Student: The target is TolA, a cell envelope integrity protein from Enterobacterales.

Target sequence: STTQPPKFYTLDMSSKISSYAAAIKTAVEMQMFEPEAYAGKMCTVRISIQRDGTLNSAIAEGGDPKLCKAAITAVTHAKIPPAPDENTWQIFKNAPLDFR

Starting nanobody: EVQLVESGGGLVQPGGSLRLSCAASGFLFIPYRMSWVRQAPGKGLEWVATIGFIFDSEDYVDSVKGRFTISRDNAKKSLYLQMNSLRAEDTAVYYCAASKRYSRDPEGGLDYRGQGTLVTVSS

A model of the two together, with the target as the first chain:
Amino acid sequence: STTQPPKFYTLDMSSKISSYAAAIKTAVEMQMFEPEAYAGKMCTVRISIQRDGTLNSAIAEGGDPKLCKAAITAVTHAKIPPAPDENTWQIFKNAPLDFR
Amino acid sequence: EVQLVESGGGLVQPGGSLRLSCAASGFLFIPYRMSWVRQAPGKGLEWVATIGFIFDSEDYVDSVKGRFTISRDNAKKSLYLQMNSLRAEDTAVYYCAASKRYSRDPEGGLDYRGQGTLVTVSS
Repeated sequence: STTQPPKFYTLDMSSKISSYAAAIKTAVEMQMFEPEAYAGKMCTVRISIQRDGTLNSAIAEGGDPKLCKAAITAVTHAKIPPAPDENTWQIFKNAPLDFR
Repeated sequence: EVQLVESGGGLVQPGGSLRLSCAASGFLFIPYRMSWVRQAPGKGLEWVATIGFIFDSEDYVDSVKGRFTISRDNAKKSLYLQMNSLRAEDTAVYYCAASKRYSRDPEGGLDYRGQGTLVTVSS
């Protein structure tokens, strides 16, 4: 339904959402080997992913150009795992990653 | 109905500590950045801190770095601000806010904002 978002979500749904966010974070961070080189900088990269974790796109939406280039490279090389279910994927299929 | 409900404000002496909480309900918590913004008497809104979800990167206005710590608990749909070494200039109404858009402007880009909790730092 488009009339109203759910009033709340269950703890089980919240756990799956949190776990998948952590999995994406871990996969991307493993590809960022010199994070201290960008101390004080920021970049937001918007990713589009498929249900199985395949990256469709990674687009910088703002930030330091050097960090953004490094962030897009890290996302491109990341082994993002499959989403645990369709509902979780729908939340993350077009998601912002805030590098700092 | 979307609700952000702040609590934990009060009167505290300079050098003291407070911990603010914000309980969220009525929306999917993800993918929202969560922020604290504040408004001192007679002044405009000031952004204080933001925490991301996928990357839980913390960002702070310079005046609170080292004194304030933002955190979130996704299972409880809650946002926190630990405020240490409080100063008179920290006196303000503190608001919990959520945003999907990329803005550090406390007056723009916010999707939801609570009613606030008053923090008064005075001798």

Tutor: Every structure and outcome here is a computed prediction, with no measurement behind it.

Student: Numbering sequentially along each chain, the first candidate changes the binder's P to R at position 31 in CDR1, plus S to P at position 57 and E to T at position 58 in CDR2. What happens?

Tutor: The starting design has no reliable placement on TolA, so the old residues' contacts are unknown. The combination is predicted to be damaging. The candidate cannot be placed either, leaving no contacts to explain why, and the start remains the incumbent.

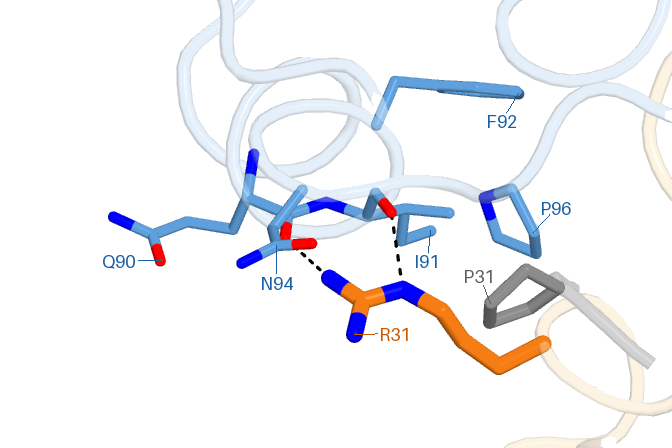
P to R at position 31, with the old side chain gray, the new one orange, and target residues Q90, I91, F92, N94 and P96 blue. These views use one predicted model apiece and draw its polar contacts as dashes; the text counts only contacts that most of the models share.

Student: What about P to R at position 31 with two CDR3 substitutions, Y to W at position 102 and S to T at position 103?

Tutor: Again the old contacts are unknown. This set is predicted to be advantageous and becomes the incumbent. Binder R31 rests against target I91 and hydrogen-bonds to the backbone of I91 and N94, although TolA's like-charged R46 is close. Binder W102 lies against target D98 and R100, while T103 makes no lasting contact. The hydrogen bonds and broad indole ring may help seat the binder, but no substitution can be credited alone.

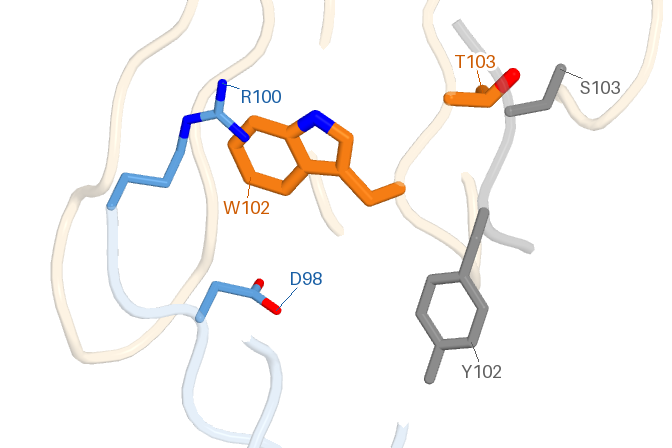
Y to W at position 102 and S to T at position 103, overlaid beside target D98 and R100.

Student: Next come L to W at position 28, R to S at position 31 and S to D at position 57.

Tutor: Binder L28 and R31 both touch target I91, with R31 adding its hydrogen bonds. Binder S57 bonds to the backbone of target D98 and leans on R100. The prediction is severely damaging, with no dependable binding arrangement. Serine may be too short to replace arginine, and aspartate may repel D98, but the effects cannot be separated.

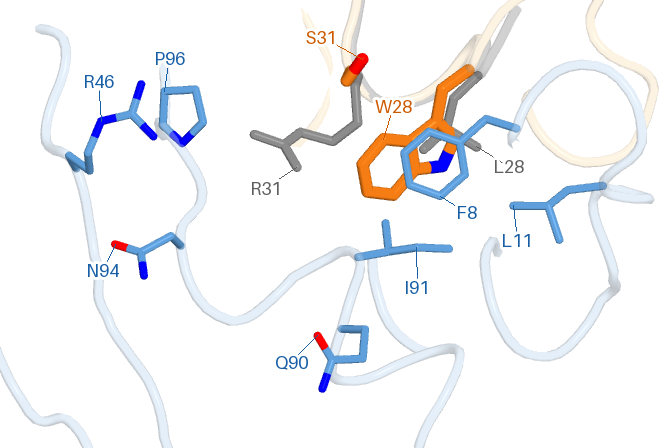
R to S at position 31 and L to W at position 28, overlaid near target residues including R46, I91 and N94.

Student: And G to I at position 26 alone?

Tutor: This CDR1 glycine has no persistent contact with TolA. Replacing it is predicted to be damaging, and the binder's placement becomes uncertain. Contacts do not explain this; perhaps the loop needs glycine's backbone freedom.

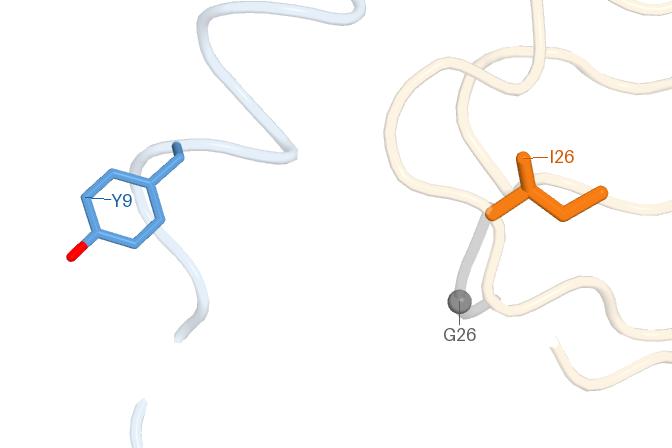
G to I at position 26, with target Y9.

Student: How does I to M at position 54 fare?

Tutor: I54, in CDR2, sits against a hydrophobic patch formed by target I24, F92 and L97. Methionine is predicted to be highly damaging, leaving no trustworthy complex. Both side chains are nonpolar, so the patch probably prefers isoleucine's compact, branched shape to a longer, flexible chain.

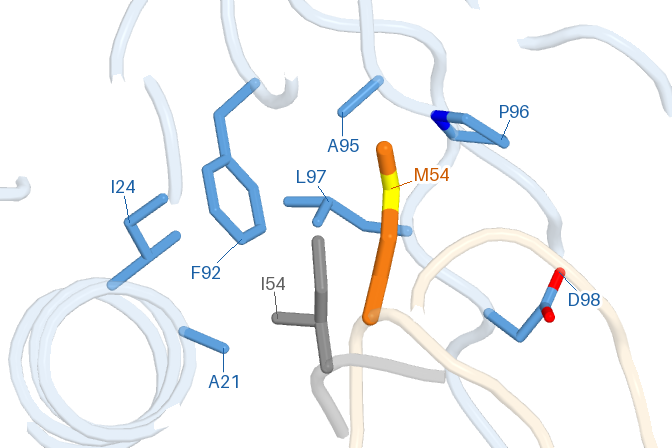
I to M at position 54, overlaid among target residues including I24, F92 and L97.

Student: What about its neighbor, F to R at position 53?

Tutor: Binder F53 rests on target P96. Arginine is predicted to be strongly advantageous and joins the incumbent. It keeps the P96 contact and engages target D98 through packing, a salt bridge and hydrogen bonding, including a backbone-to-backbone bond. The binder shifts, so its R33 gains a hydrogen bond to target T44 while its R31 stops packing against I91. Arginine likely helps anchor CDR2 along this target strand by complementing its aspartate.

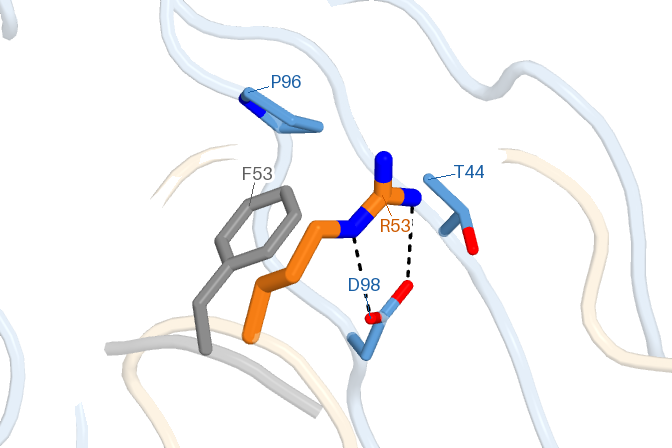
F to R at position 53, with target T44, P96 and D98.

Student: Suppose a candidate combines I to M at position 30, R to E at position 53 and E to W at position 58.

Tutor: Binder I30 touches target I17 and F92, R53 holds target P96 and D98, and E58 has a backbone hydrogen bond to target R100. Together the substitutions are predicted to be very damaging, and no clear placement emerges. Glutamate facing D98 plausibly turns attraction into repulsion, though the other changes may contribute.

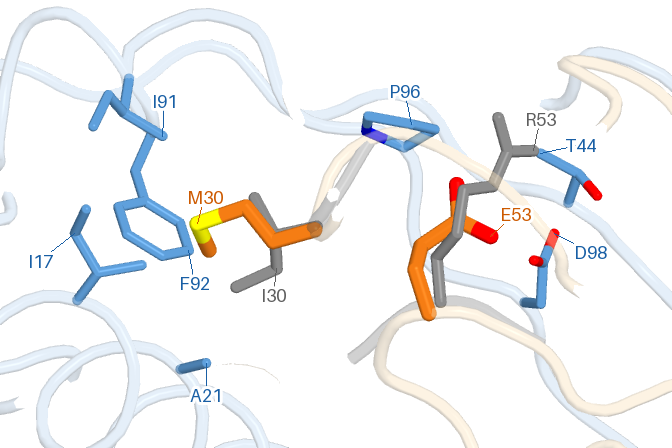
R to E at position 53 and I to M at position 30, overlaid near target residues including I17, F92 and D98.

Student: And I to H at position 30, R to F at position 53 and D to Y at position 59?

Tutor: I30 and R53 have the contacts just described, and binder D59 forms a salt bridge with target R100. This candidate is predicted to be severely damaging and cannot be positioned reliably. Removing the charged partners of both D98 and R100 is a reasonable explanation, as is putting polar histidine on a hydrophobic surface.

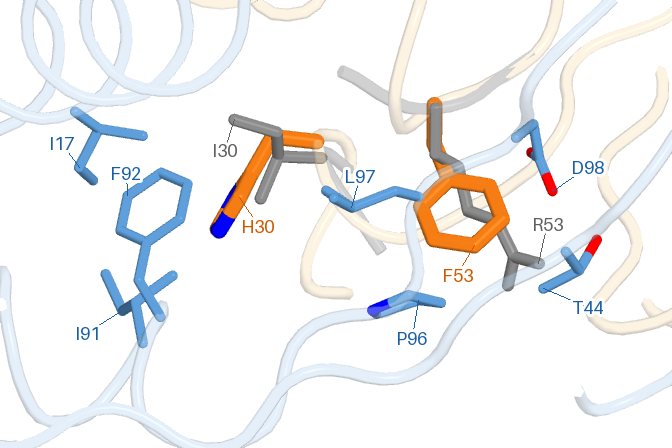
R to F at position 53 and I to H at position 30, overlaid near target residues including I17, F92 and D98.

Student: What follows from R to L at position 31, G to A at position 52 and E to A at position 58?

Tutor: Binder R31 bonds to the backbone of target I91, G52 grazes target D98, and E58 has its backbone bond to R100. The predicted effect is heavily damaging. L31 packs against I91, A52 still only brushes D98, and A58 has no stable contact. Binder I30, F55 and D56 gain contacts with target A21, D98 and K25 respectively. However, binder R53 loses its backbone pairing with D98, R33 its packing against D98, and I54 its packing against K25. The new contacts apparently cannot offset a disturbed fit along the strand.

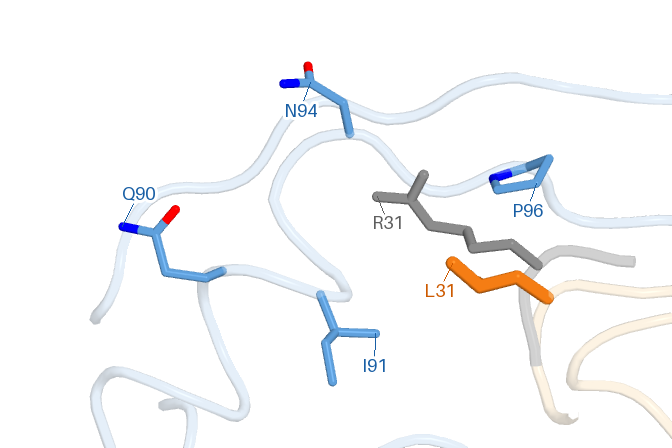
R to L at position 31, with target Q90, I91, N94 and P96.

Student: What about E to Y at position 58 by itself?

Tutor: E58 meets TolA through that backbone bond to R100. Tyrosine is predicted to be damaging. It hydrogen-bonds to R100 and lies against it, and binder I30 gains contact with target A21, so the contacts do not explain the decline. Negative charge near R100 may be useful even without a salt bridge.

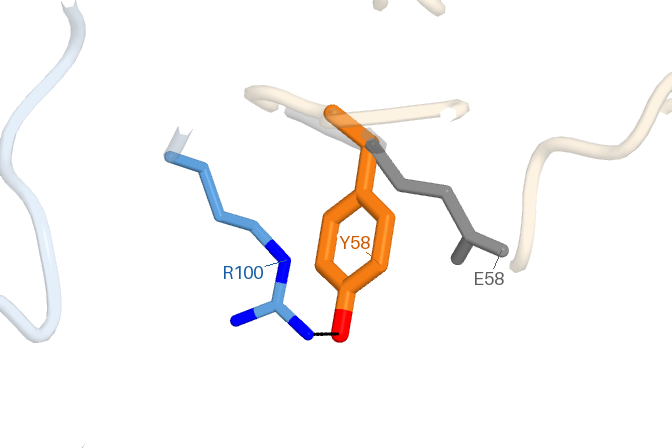
E to Y at position 58, with target R100.

Student: And R to K at position 53?

Tutor: Arginine covers target P96 and D98, with a salt bridge and backbone bonding to the latter. Lysine is predicted to be highly damaging, with no credible docking. Positive charge alone therefore seems insufficient; arginine's reach and flat guanidinium group, which offers several hydrogen-bond donors, may matter.

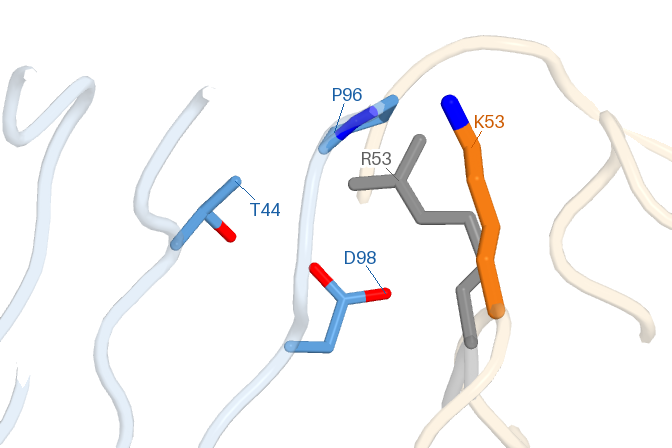
R to K at position 53, with target T44, P96 and D98.

Student: How about L to F at position 110?

Tutor: This CDR3 leucine has no consistent target contact. The substitution is predicted to be tolerated, with essentially no change, and the incumbent keeps leucine. Phenylalanine does not engage TolA either, which probably explains the indifference.

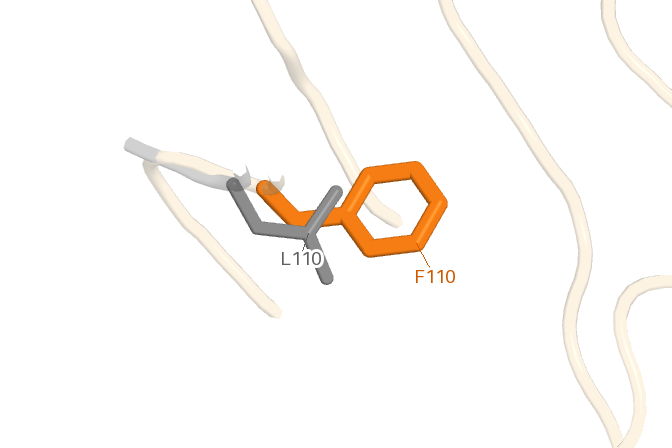
L to F at position 110, with no target residue close enough to draw.

Student: What does I to L at position 30 do?

Tutor: I30, in CDR1, nestles against target I17 and F92. The swap is predicted to be damaging. Leucine keeps F92 but trades I17 for target I91, and binder I54 loses its contact with target K25. Moving the side chain's branch point seems enough to alter the fit against the target's helices.

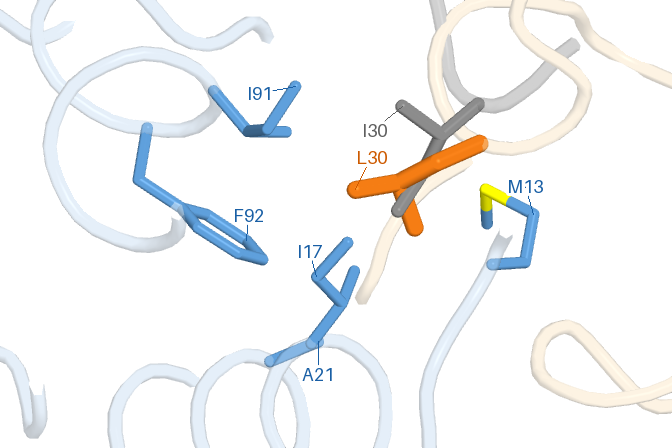
I to L at position 30, with target M13, I17, A21, I91 and F92.

Student: And R to L at position 33?

Tutor: R33, also in CDR1, hydrogen-bonds to target T44 and both packs against and salt-bridges D98. Leucine is predicted to be advantageous, giving a new incumbent. It retains only the packing against D98, so the contacts alone do not explain the gain. With binder R53 already paired to D98, a second arginine may cost more in repulsion and lost hydration than it returns.

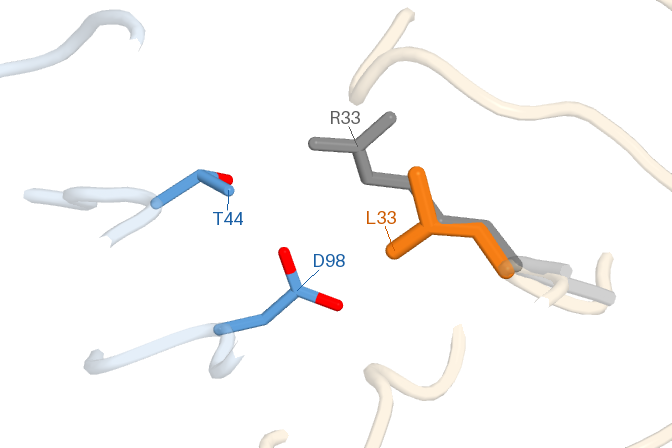
R to L at position 33, with target T44 and D98.

Student: On that background, what about R to I at position 53?

Tutor: R53 still holds target P96 and D98, although it lies near TolA's positive R46. Isoleucine is predicted to be very damaging, and the complex is no longer well defined. Any relief from repulsion is probably outweighed by losing the salt bridge.

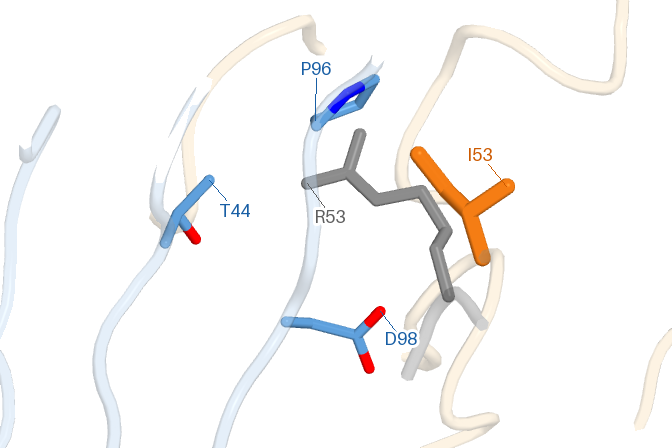
R to I at position 53, with target T44, P96 and D98.

Student: Take R to T at position 53, E to Q at position 58 and D to W at position 59.

Tutor: Binder R53 pairs with target D98, while E58 and D59 engage target R100 by backbone bond and salt bridge respectively. The prediction is severely damaging, with no settled placement. All three replacements are uncharged, which likely erases the charge complementarity, though their separate shares are unknown.

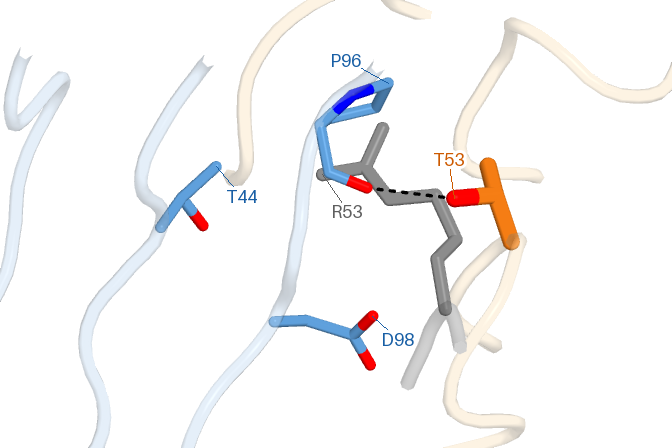
R to T at position 53, with target T44, P96 and D98.

Student: And I to L at position 30, L to M at position 33 and R to F at position 53?

Tutor: Binder I30 touches target I17 and F92, L33 touches D98, and R53 engages P96 and D98. This trio is predicted to be highly damaging and yields no reliable complex. Earlier single substitutions favor isoleucine at 30 and arginine at 53, making both changes suspects; methionine's own effect is unknown.

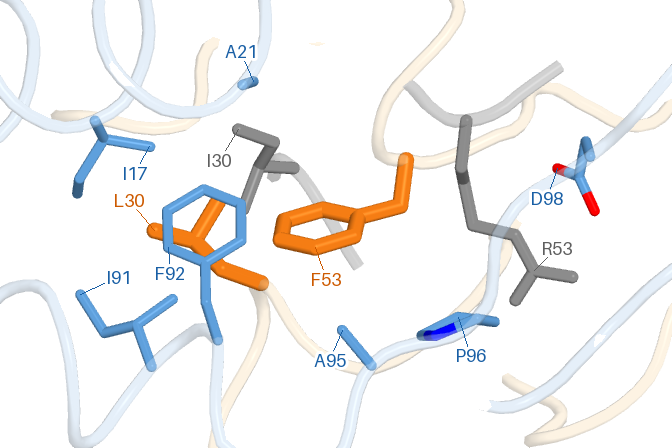
R to F at position 53 and I to L at position 30, with target residues including I17, F92, P96 and D98.

Student: Which design comes out best overall?

Tutor: The incumbent carrying P to R at position 31, R to L at position 33, F to R at position 53, Y to W at position 102 and S to T at position 103. It is predicted to be far better than the start, with a confidently modelled interface.

Final sequence: EVQLVESGGGLVQPGGSLRLSCAASGFLFIRYLMSWVRQAPGKGLEWVATIGRIFDSEDYVDSVKGRFTISRDNAKKSLYLQMNSLRAEDTAVYYCAASKRWTRDPEGGLDYRGQGTLVTVSS

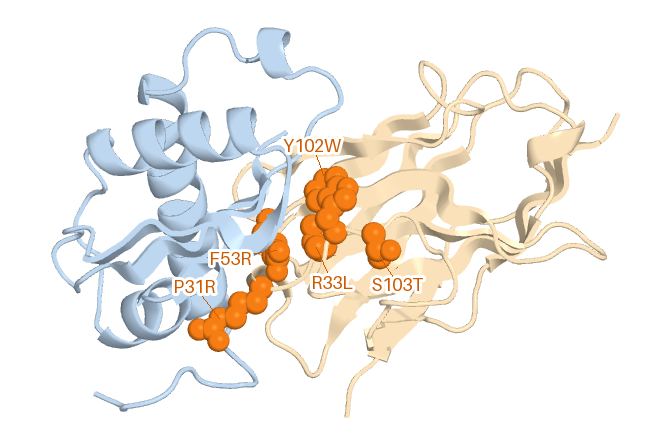
The whole final complex, with the target pale blue, the binder pale orange, and side chains that differ from the start as orange spheres.

Student: So what does TolA want from a binder?

Tutor: The predictions favor a CDR2 that follows the target from P96 to R100. Arginine at binder position 53 pairs with D98, serine at 57 bonds to its backbone, and acidic residues at 58 and 59 meet R100. Alongside, binder I54 and F55 cover the helix from target A21 to E29 and the neighboring L97 and F99, though F55 is never varied.

In CDR1, they favor isoleucine at 30 against target I17 and F92, and leucine over arginine at 33. Binder R31, bonded to I91's backbone, and W102, against target M42, D98 and R100, also line the interface, although neither is tested alone.

They argue against replacing binder R53, even with lysine, reshaping I30 to leucine or I54 to methionine, and putting isoleucine at 26 or tyrosine at 58. Precise shape and well-placed charge appear to matter more than extra contacts.